Interviewer: Which surface of the target does this binder cover?

Designer: A patch of helix, strand and loop around the C-terminal tail of a Cas4 family exonuclease from Klausavirus. The binder is an antibody Fv. Every structure and binding effect discussed here is computed, not measured.

Interviewer: The target sequence is: MTTYPQPLRDLATLVVTAQHAWTTETELQASIAETLKAAGLDPTREVVLSGGLGRVDLMVGKVGVEVKIKGSWQQLTRQVMRYTHAPEIGALLVITTKAAHAQNVPVQANGKPILTVFLNGAF

The starting antibody, numbered sequentially along each chain, is: VH: QITLKESGPTLVKPTQTLTLTCTFSGFSLSTTRVRYSWIRQPPGKALEWLASIDSDDEKVNNPSLKSRLTVTKDTSKNQVVLTMTNMDPVDTATYYCARRAYDPSYGFLEDIWGQGTLVTVSS VL: DIQMTQSPSSLSTSVGDRVTITCRASQDILYSVAWYQQKPGKAPKLLIYAASNLASGVASRFSGSGSGTDFTFTISSLQPEDVATYFCQQKFLPYRTFGQGTKLEIK

The predicted pose of the binder on its target:
Amino acid sequence: MTTYPQPLRDLATLVVTAQHAWTTETELQASIAETLKAAGLDPTREVVLSGGLGRVDLMVGKVGVEVKIKGSWQQLTRQVMRYTHAPEIGALLVITTKAAHAQNVPVQANGKPILTVFLNGAF
Amino acid sequence: QITLKESGPTLVKPTQTLTLTCTFSGFSLSTTRVRYSWIRQPPGKALEWLASIDSDDEKVNNPSLKSRLTVTKDTSKNQVVLTMTNMDPVDTATYYCARRAYDPSYGFLEDIWGQGTLVTVSS
Amino acid sequence: DIQMTQSPSSLSTSVGDRVTITCRASQDILYSVAWYQQKPGKAPKLLIYAASNLASGVASRFSGSGSGTDFTFTISSLQPEDVATYFCQQKFLPYRTFGQGTKLEIK
Repeated sequence: MTTYPQPLRDLATLVVTAQHAWTTETELQASIAETLKAAGLDPTREVVLSGGLGRVDLMVGKVGVEVKIKGSWQQLTRQVMRYTHAPEIGALLVITTKAAHAQNVPVQANGKPILTVFLNGAF
Repeated sequence: QITLKESGPTLVKPTQTLTLTCTFSGFSLSTTRVRYSWIRQPPGKALEWLASIDSDDEKVNNPSLKSRLTVTKDTSKNQVVLTMTNMDPVDTATYYCARRAYDPSYGFLEDIWGQGTLVTVSS
Repeated sequence: DIQMTQSPSSLSTSVGDRVTITCRASQDILYSVAWYQQKPGKAPKLLIYAASNLASGVASRFSGSGSGTDFTFTISSLQPEDVATYFCQQKFLPYRTFGQGTKLEIK
């Protein structure tokens, strides 16, 4: 039985229960950041990770948040796997509008949980 | 007002291929992201989700039925089509189409279901 | 594949009674459960989304709770028009699964 840490679950729940307005990925990232901020959290946007490991869309504490509206699940998987090597990352939250991401991105890497949320509502 | 209506044969012989069409009418939301789903329900039994297709032609099939299902859409005709191969009497069910839309100004819109069409599979 | 185990399969009770229906998910699905009401010959109607949120236009006697794997749907005071079959649905994965349903009847 897969169980996610409570901080990761809390962030995911805030995102999926809010209404988001977007046309672009940047707009969705901003909408998510505002949702988290309204809930009393302190998200940091566009965070560069140590060791040249990349840039995550948002950080809340040690949770990295990556937002995707396009792209292959293989590319996303390589990206999130890379992020799990960063000491700043204790867990990853992936917010996606693509079913292939939600079906195929692994649930953990390097001992760090990866929770992928499919942002496509009731169906 | 947007409505959905399922159409196709009501009687199919075993081994035949079922083709169902979902026709939607009313206001077309050209800037709206939409996902159409097919769901079935055998008489007196549980709902079973079959497949979906979104605005970008991303498809999701029920893993237990995926080799039998094809979902396509034709936005110029306002239609979504389900094809299900090798029909069997156990596939007798009411088949529904359903829609979820996203509007950049309003977020996720209310889910809309068709009224359903009963398909009987018998020799 | 996520299985949703719903109980009871049927329930017969009186107008005014509190009704409780449960669903258990085969894995942690956070709050990603919806509850539907279905009357004979009709398409399902969404009542509850994200475990506890009332859908638009739904009476306040309906409620939901739970997270993780265990979810509860409640009718605080059963009305005659609530005779229906009720289904839970997981929305955590893109391919959805429904519970087996609970047929609710009035004594």

Each design is built on and compared with the best so far, the template. What happens with light-chain K91M, F92Y and P94I?

Designer: The combination is predicted to be harmful. All three sit in CDR-L3. Light-chain Pro94 nestles against target Ala99, Ala102, Gln103 and Phe118, whereas isoleucine keeps only Ala99 and Gln103. Light-chain Phe92 rests on target Leu115, which tyrosine only grazes. The methionine gains packing against target Ala122, but apparently too little to offset the looser fit.

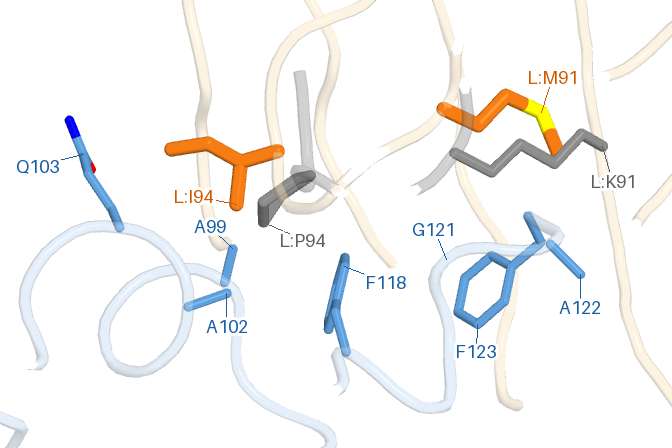
Light-chain P94I and K91M near target Ala99, Phe118 and Ala122, with old side chains gray, new ones orange and target residues blue. In every panel, a dashed line is a polar contact in that particular model; a bond that most other predictions lack is treated as absent in the text.

Interviewer: What about heavy-chain R35K, in CDR-H1?

Designer: It is predicted to be very harmful. The arginine only brushes target Ala99, Phe118 and Asn120, while lysine settles against target Phe123. Elsewhere, light-chain Arg96 loses its hydrogen bond to the backbone of target Gly121. With the charge unchanged, side-chain shape and a disturbed arrangement around the tail are plausible causes.

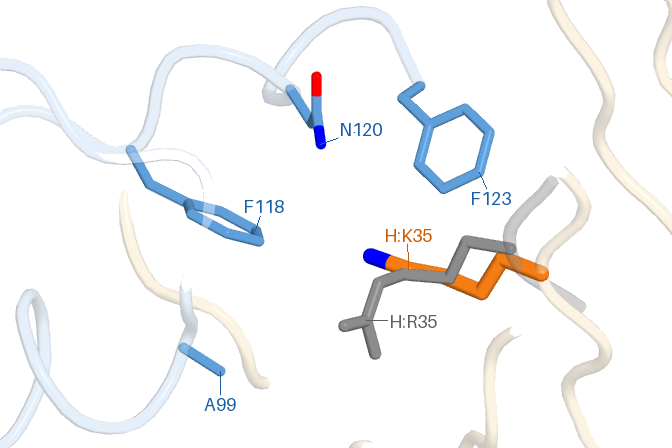
Heavy-chain R35K beside target Ala99, Phe118, Asn120 and Phe123.

Interviewer: And heavy-chain R35Q and E58D with light-chain R96I?

Designer: Strongly harmful in the prediction, leaving no reliable bound arrangement. In the template, light-chain Arg96 lies against target Phe123 and hydrogen-bonds to its backbone and that of Gly121. An isoleucine side chain cannot make those bonds, which may matter, but the heavy-chain edits could share the blame.

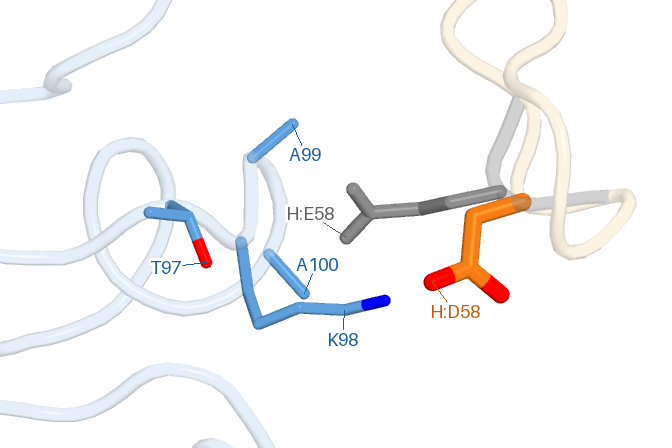
Heavy-chain E58D, laid onto the earlier design's pose, near target Lys98, Ala99 and Ala100.

Interviewer: How does a design with heavy-chain Y102L and P104L plus light-chain N53E fare?

Designer: That set is expected to be harmful. Heavy-chain Tyr102, in CDR-H3, leans on target Trp22 and hydrogen-bonds to the backbone of His20 and Trp22. Leucine has no hydroxyl and keeps no lasting contact, a likely cost. Heavy-chain position 104 is marginal before and after, and light-chain position 53 stays off the target.

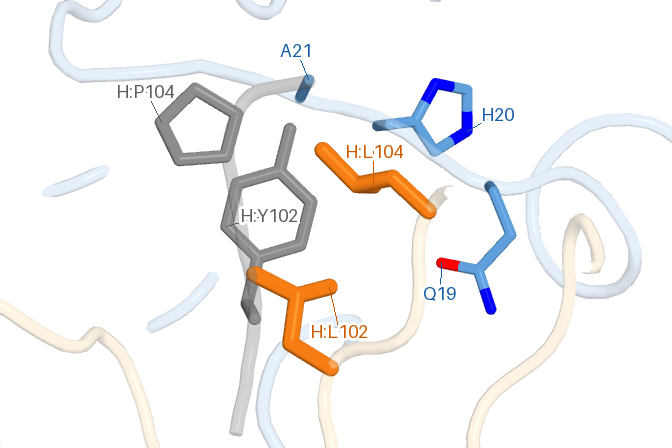
Heavy-chain Y102L and P104L near target Gln19, His20 and Ala21, with the old binder laid onto the new pose.

Interviewer: What does heavy-chain E58D do alone?

Designer: It is predicted to be harmless, with no real gain, so the template stays. This CDR-H2 glutamate sits against target Lys98 and Ala99 and bonds to the backbone of Ala99 and Ala100. The shorter aspartate gives up the Ala100 bond but forms a salt bridge with Lys98, seemingly an even trade.

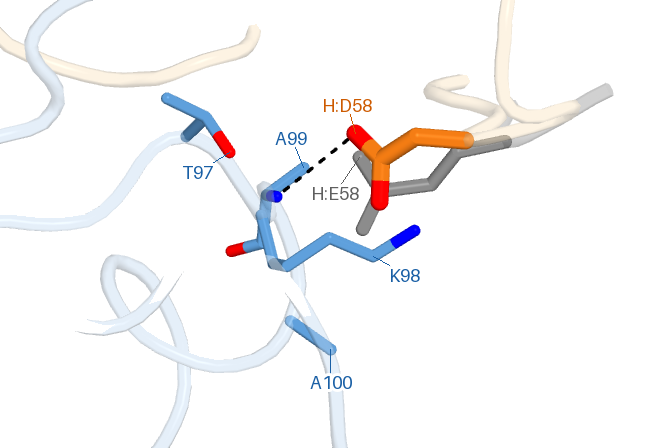
Heavy-chain E58D beside target Thr97, Lys98, Ala99 and Ala100.

Interviewer: And heavy-chain R33G, in CDR-H1?

Designer: The prediction is that it is harmful. Neither residue holds a steady contact with the target, so the contacts do not explain it. Glycine might make the loop too flexible.

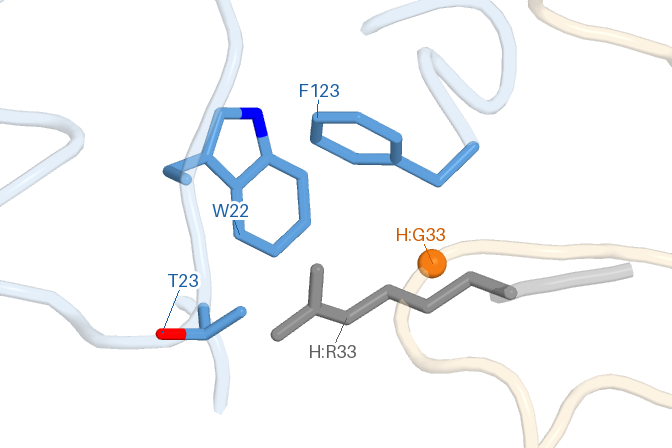
Heavy-chain R33G near target Trp22, Thr23 and Phe123.

Interviewer: What about heavy-chain R33K?

Designer: That comes out as harmless in the model, about level with the template. Lysine makes no lasting contact either. Taken with the glycine result, this suggests that a long or positively charged side chain is useful here.

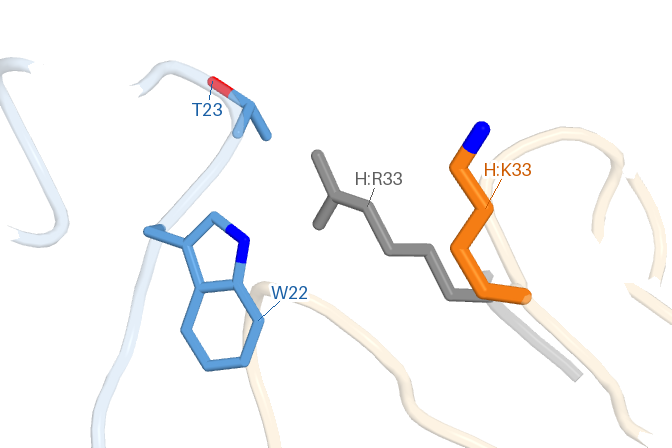
Heavy-chain R33K near target Trp22 and Thr23.

Interviewer: Suppose light-chain Y31L and P94A come together.

Designer: The pair is predicted to be very harmful, and the antibody can no longer be placed with confidence. In the template, light-chain Tyr31 of CDR-L1 covers target Thr13, and light-chain Pro94 fits between a target helix and Phe118. Alanine offers less surface and less rigidity than proline, though the two edits cannot be separated.

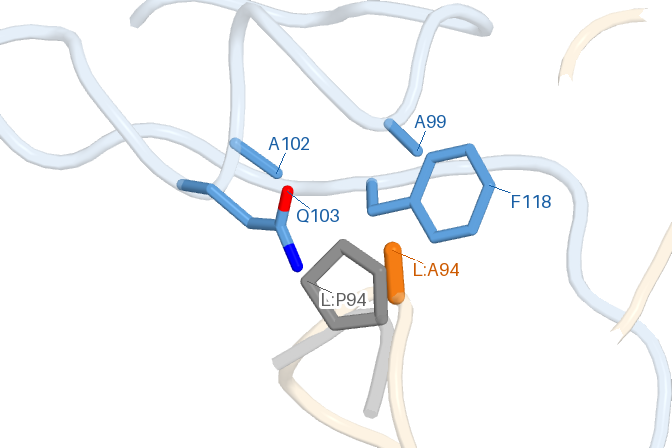
Light-chain P94A beside target Ala99, Ala102, Gln103 and Phe118.

Interviewer: And light-chain F92V?

Designer: A large harmful effect is predicted. The phenylalanine ring reaches Leu115 on a target strand, while valine loses that contact and only skims target Phe118. Both are hydrophobic, so reach and surface area are probably what count.

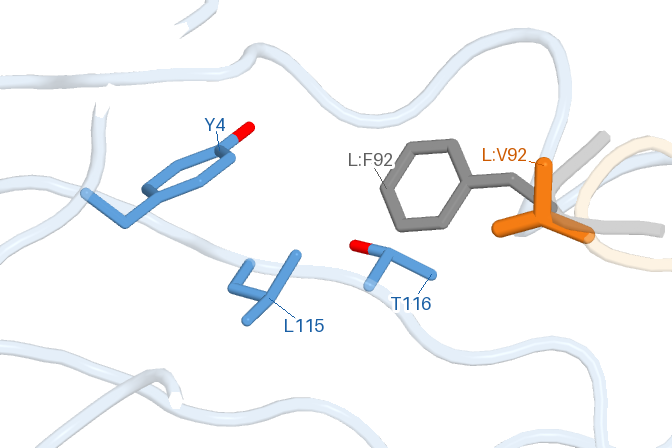
Light-chain F92V near target Tyr4, Leu115 and Thr116.

Interviewer: What comes of light-chain D28R, in CDR-L1?

Designer: It is computed to be severely harmful, with no dependable pose. The aspartate forms a salt bridge with target Arg9, and also touches target Tyr4 and bonds to its backbone. Reversing the charge presumably replaces the attraction to Arg9 with repulsion.

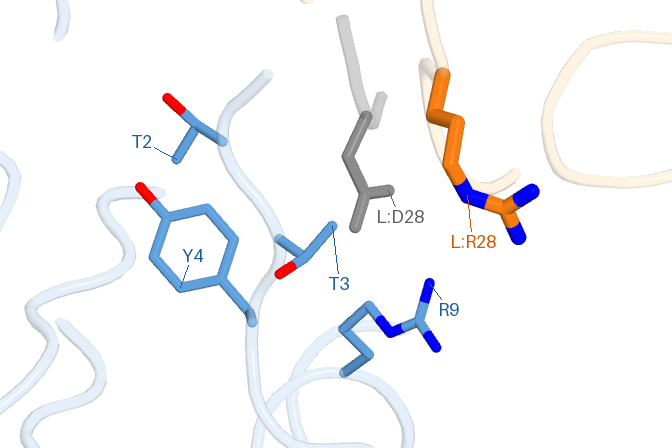
Light-chain D28R near target Thr2, Thr3, Tyr4 and Arg9.

Interviewer: How about heavy-chain Y102A and F108Y with light-chain P94W?

Designer: Together they are predicted to be very harmful, and the complex is too uncertain to give new contacts. Alanine removes the side chain that holds target His20 and Trp22, and tryptophan may be too bulky for the proline's niche. Heavy-chain position 108, by target Leu119 and Asn120, acquires a hydroxyl. Any of these could contribute.

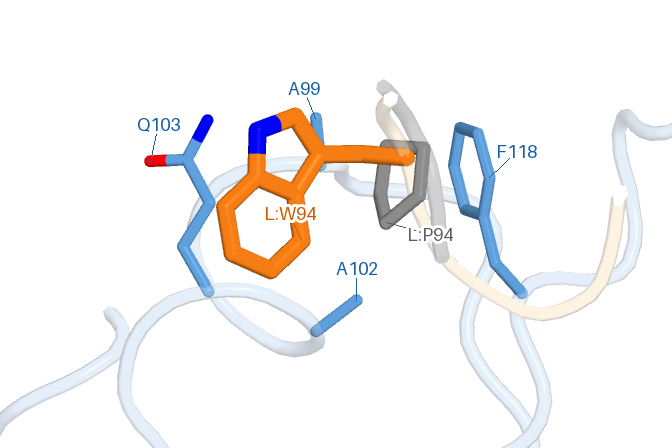
Light-chain P94W beside target Ala99, Ala102, Gln103 and Phe118.

Interviewer: What of light-chain Q89L and Y95F, both in CDR-L3?

Designer: They are predicted to be harmless, but no improvement. Leucine reaches target Phe123, where glutamine has no stable contact, and phenylalanine drops the tyrosine's faint touch on target Gln103. An added contact evidently need not mean a better design.

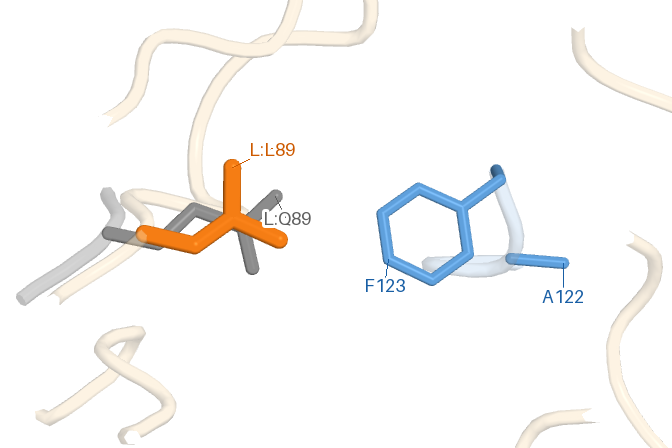
Light-chain Q89L near target Ala122 and Phe123.

Interviewer: And heavy-chain S37T and F108S with light-chain Q89S?

Designer: The modelled effect is neutral, so the starting antibody remains the template. Heavy-chain position 108 loses its packing against target Leu119 and Asn120 and its backbone bond to Gln19. Heavy-chain position 37 eases away from target Phe123, and light-chain position 89 stays out of contact. A new salt bridge between heavy-chain Asp54 and target Lys98 may compensate, although it also appears in poorer designs.

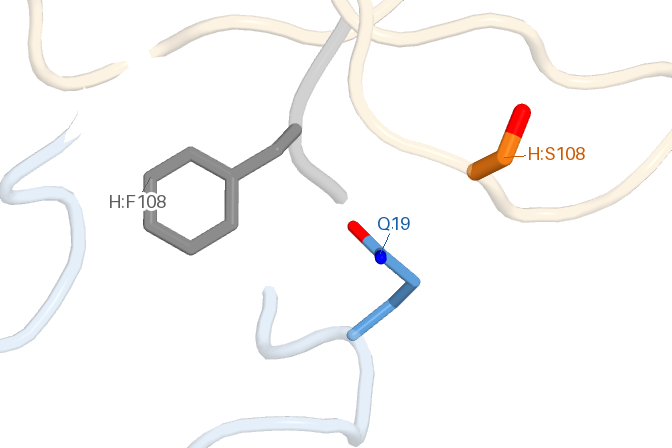
Heavy-chain F108S near target Gln19, with the old binder laid onto the new pose.

Interviewer: What happens with heavy-chain R35Y and E58D plus light-chain Y31I?

Designer: This set is predicted to be helpful, and all three edits enter the template. Heavy-chain Tyr35 presses against target Asn120 and hydrogen-bonds to it, where arginine made only glancing contact. Light-chain Ile31 keeps target Thr13 and adds Val16 and Thr17, so its branched side chain seems to suit the methyl-rich face of that helix. Heavy-chain Asp58 still holds target Lys98 and the Ala99 backbone. Since E58D alone is neutral, the gain probably comes from one or both of the others.

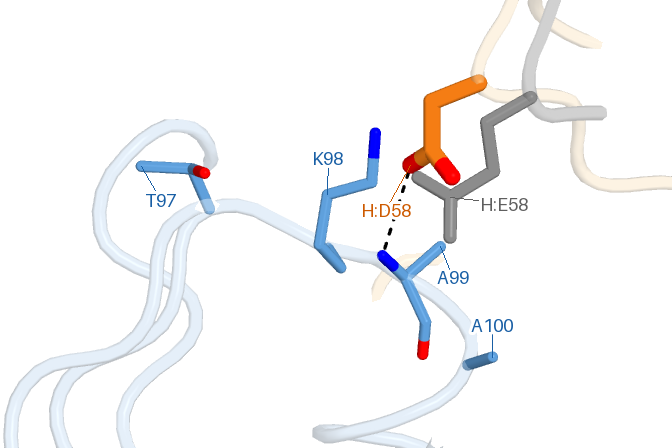
Heavy-chain E58D near target Thr97, Lys98, Ala99 and Ala100.

Interviewer: And light-chain S32L, in CDR-L1?

Designer: The prediction is strongly helpful, and the edit is carried forward. Serine hardly reaches target Val16, whereas leucine packs against Val16, Gly121 and Ala122. It appears to fill a nonpolar gap between the target's helix and tail, which a small polar side chain leaves open.

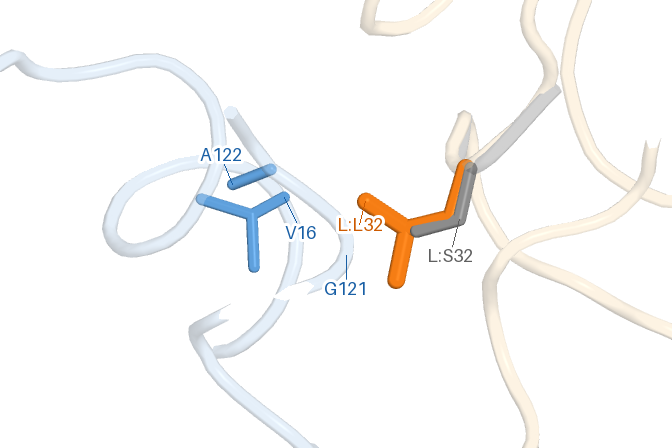
Light-chain S32L beside target Val16, Gly121 and Ala122.

Interviewer: What about heavy-chain D58L and P104W?

Designer: They are predicted to be very harmful, and neither is kept. Leucine abandons the aspartate's contact with target Lys98 and its bond to the Ala99 backbone, merely brushing Thr97. Tryptophan lies against target Gln19 where proline lay against Ala21, and light-chain Ile31 loses target Val16. Removing an acid from a polar site is a plausible cause, but so is the added bulk in CDR-H3.

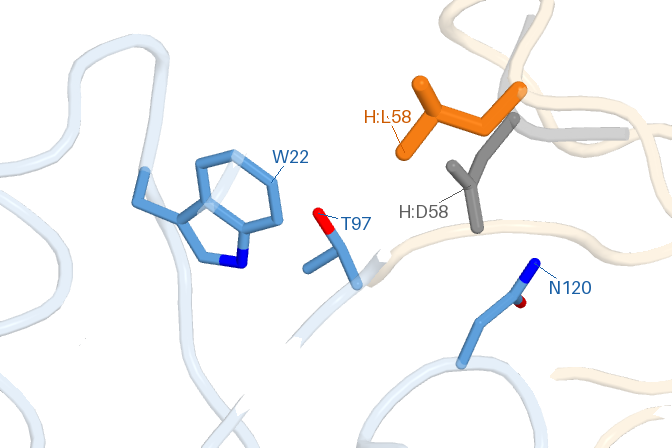
Heavy-chain D58L with target Trp22, Thr97 and Asn120, the old binder laid onto the new pose.

Interviewer: How do light-chain K91R and L93S fare?

Designer: This CDR-L3 pair is expected to be helpful and joins the template. Arginine keeps the lysine's packing against target Gly121 and its bond to the Phe123 backbone. Serine hydrogen-bonds to target Gln103, where leucine has no steady partner. Heavy-chain Arg100 and light-chain Arg96 also gain bonds to target Asn120, while some packing on the tail is lost elsewhere. The richer polar network may explain the gain, but neither edit can be credited alone.

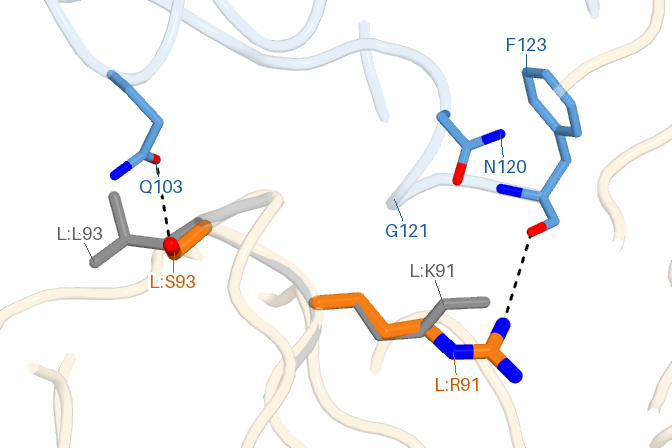
Light-chain K91R and L93S near target Gln103, Asn120, Gly121 and Phe123.

Interviewer: Which design is best overall?

Designer: The one carrying heavy-chain R35Y and E58D with light-chain Y31I, S32L, K91R and L93S. It is predicted to be far better than the start, with a confidently modelled interface.

Its sequence is: VH: QITLKESGPTLVKPTQTLTLTCTFSGFSLSTTRVYYSWIRQPPGKALEWLASIDSDDDKVNNPSLKSRLTVTKDTSKNQVVLTMTNMDPVDTATYYCARRAYDPSYGFLEDIWGQGTLVTVSS VL: DIQMTQSPSSLSTSVGDRVTITCRASQDILILVAWYQQKPGKAPKLLIYAASNLASGVASRFSGSGSGTDFTFTISSLQPEDVATYFCQQRFSPYRTFGQGTKLEIK

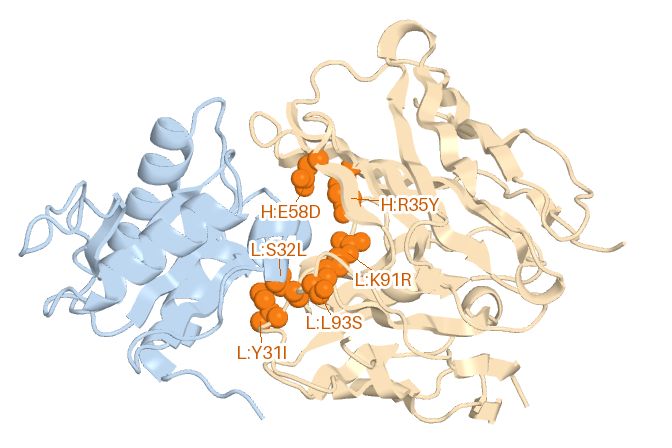
The whole final complex, with the target pale blue, the binder pale orange and side chains that differ from the start as orange spheres.

Interviewer: So what does this target want from a binder?

Designer: The predictions favor well-fitted nonpolar side chains on the light chain. The clearest cases are leucine at position 32, between target Val16 and Ala122, and phenylalanine at 92, on target Leu115. Combined edits also support light-chain Ile31 on the helix and Pro94 against target Ala99 and Phe118.

Around these, they favor matched polar partners: an acid at light-chain 28 for target Arg9, and either acid at heavy-chain 58 for target Lys98 and the adjoining backbone. The best design also sets light-chain Ser93 by target Gln103, and surrounds the tail with heavy-chain Tyr35, Arg100 and Tyr102 and light-chain Arg91 and Arg96. Its heavy-chain Arg33 reaches target Trp22 and Phe123.

They argue against arginine at light-chain 28, a short side chain at light-chain 92, glycine at heavy-chain 33 and lysine at heavy-chain 35. Replacing light-chain Pro94 or Arg96, heavy-chain Tyr102 or the acid at heavy-chain 58 also looks risky, though that evidence comes only from designs with several edits.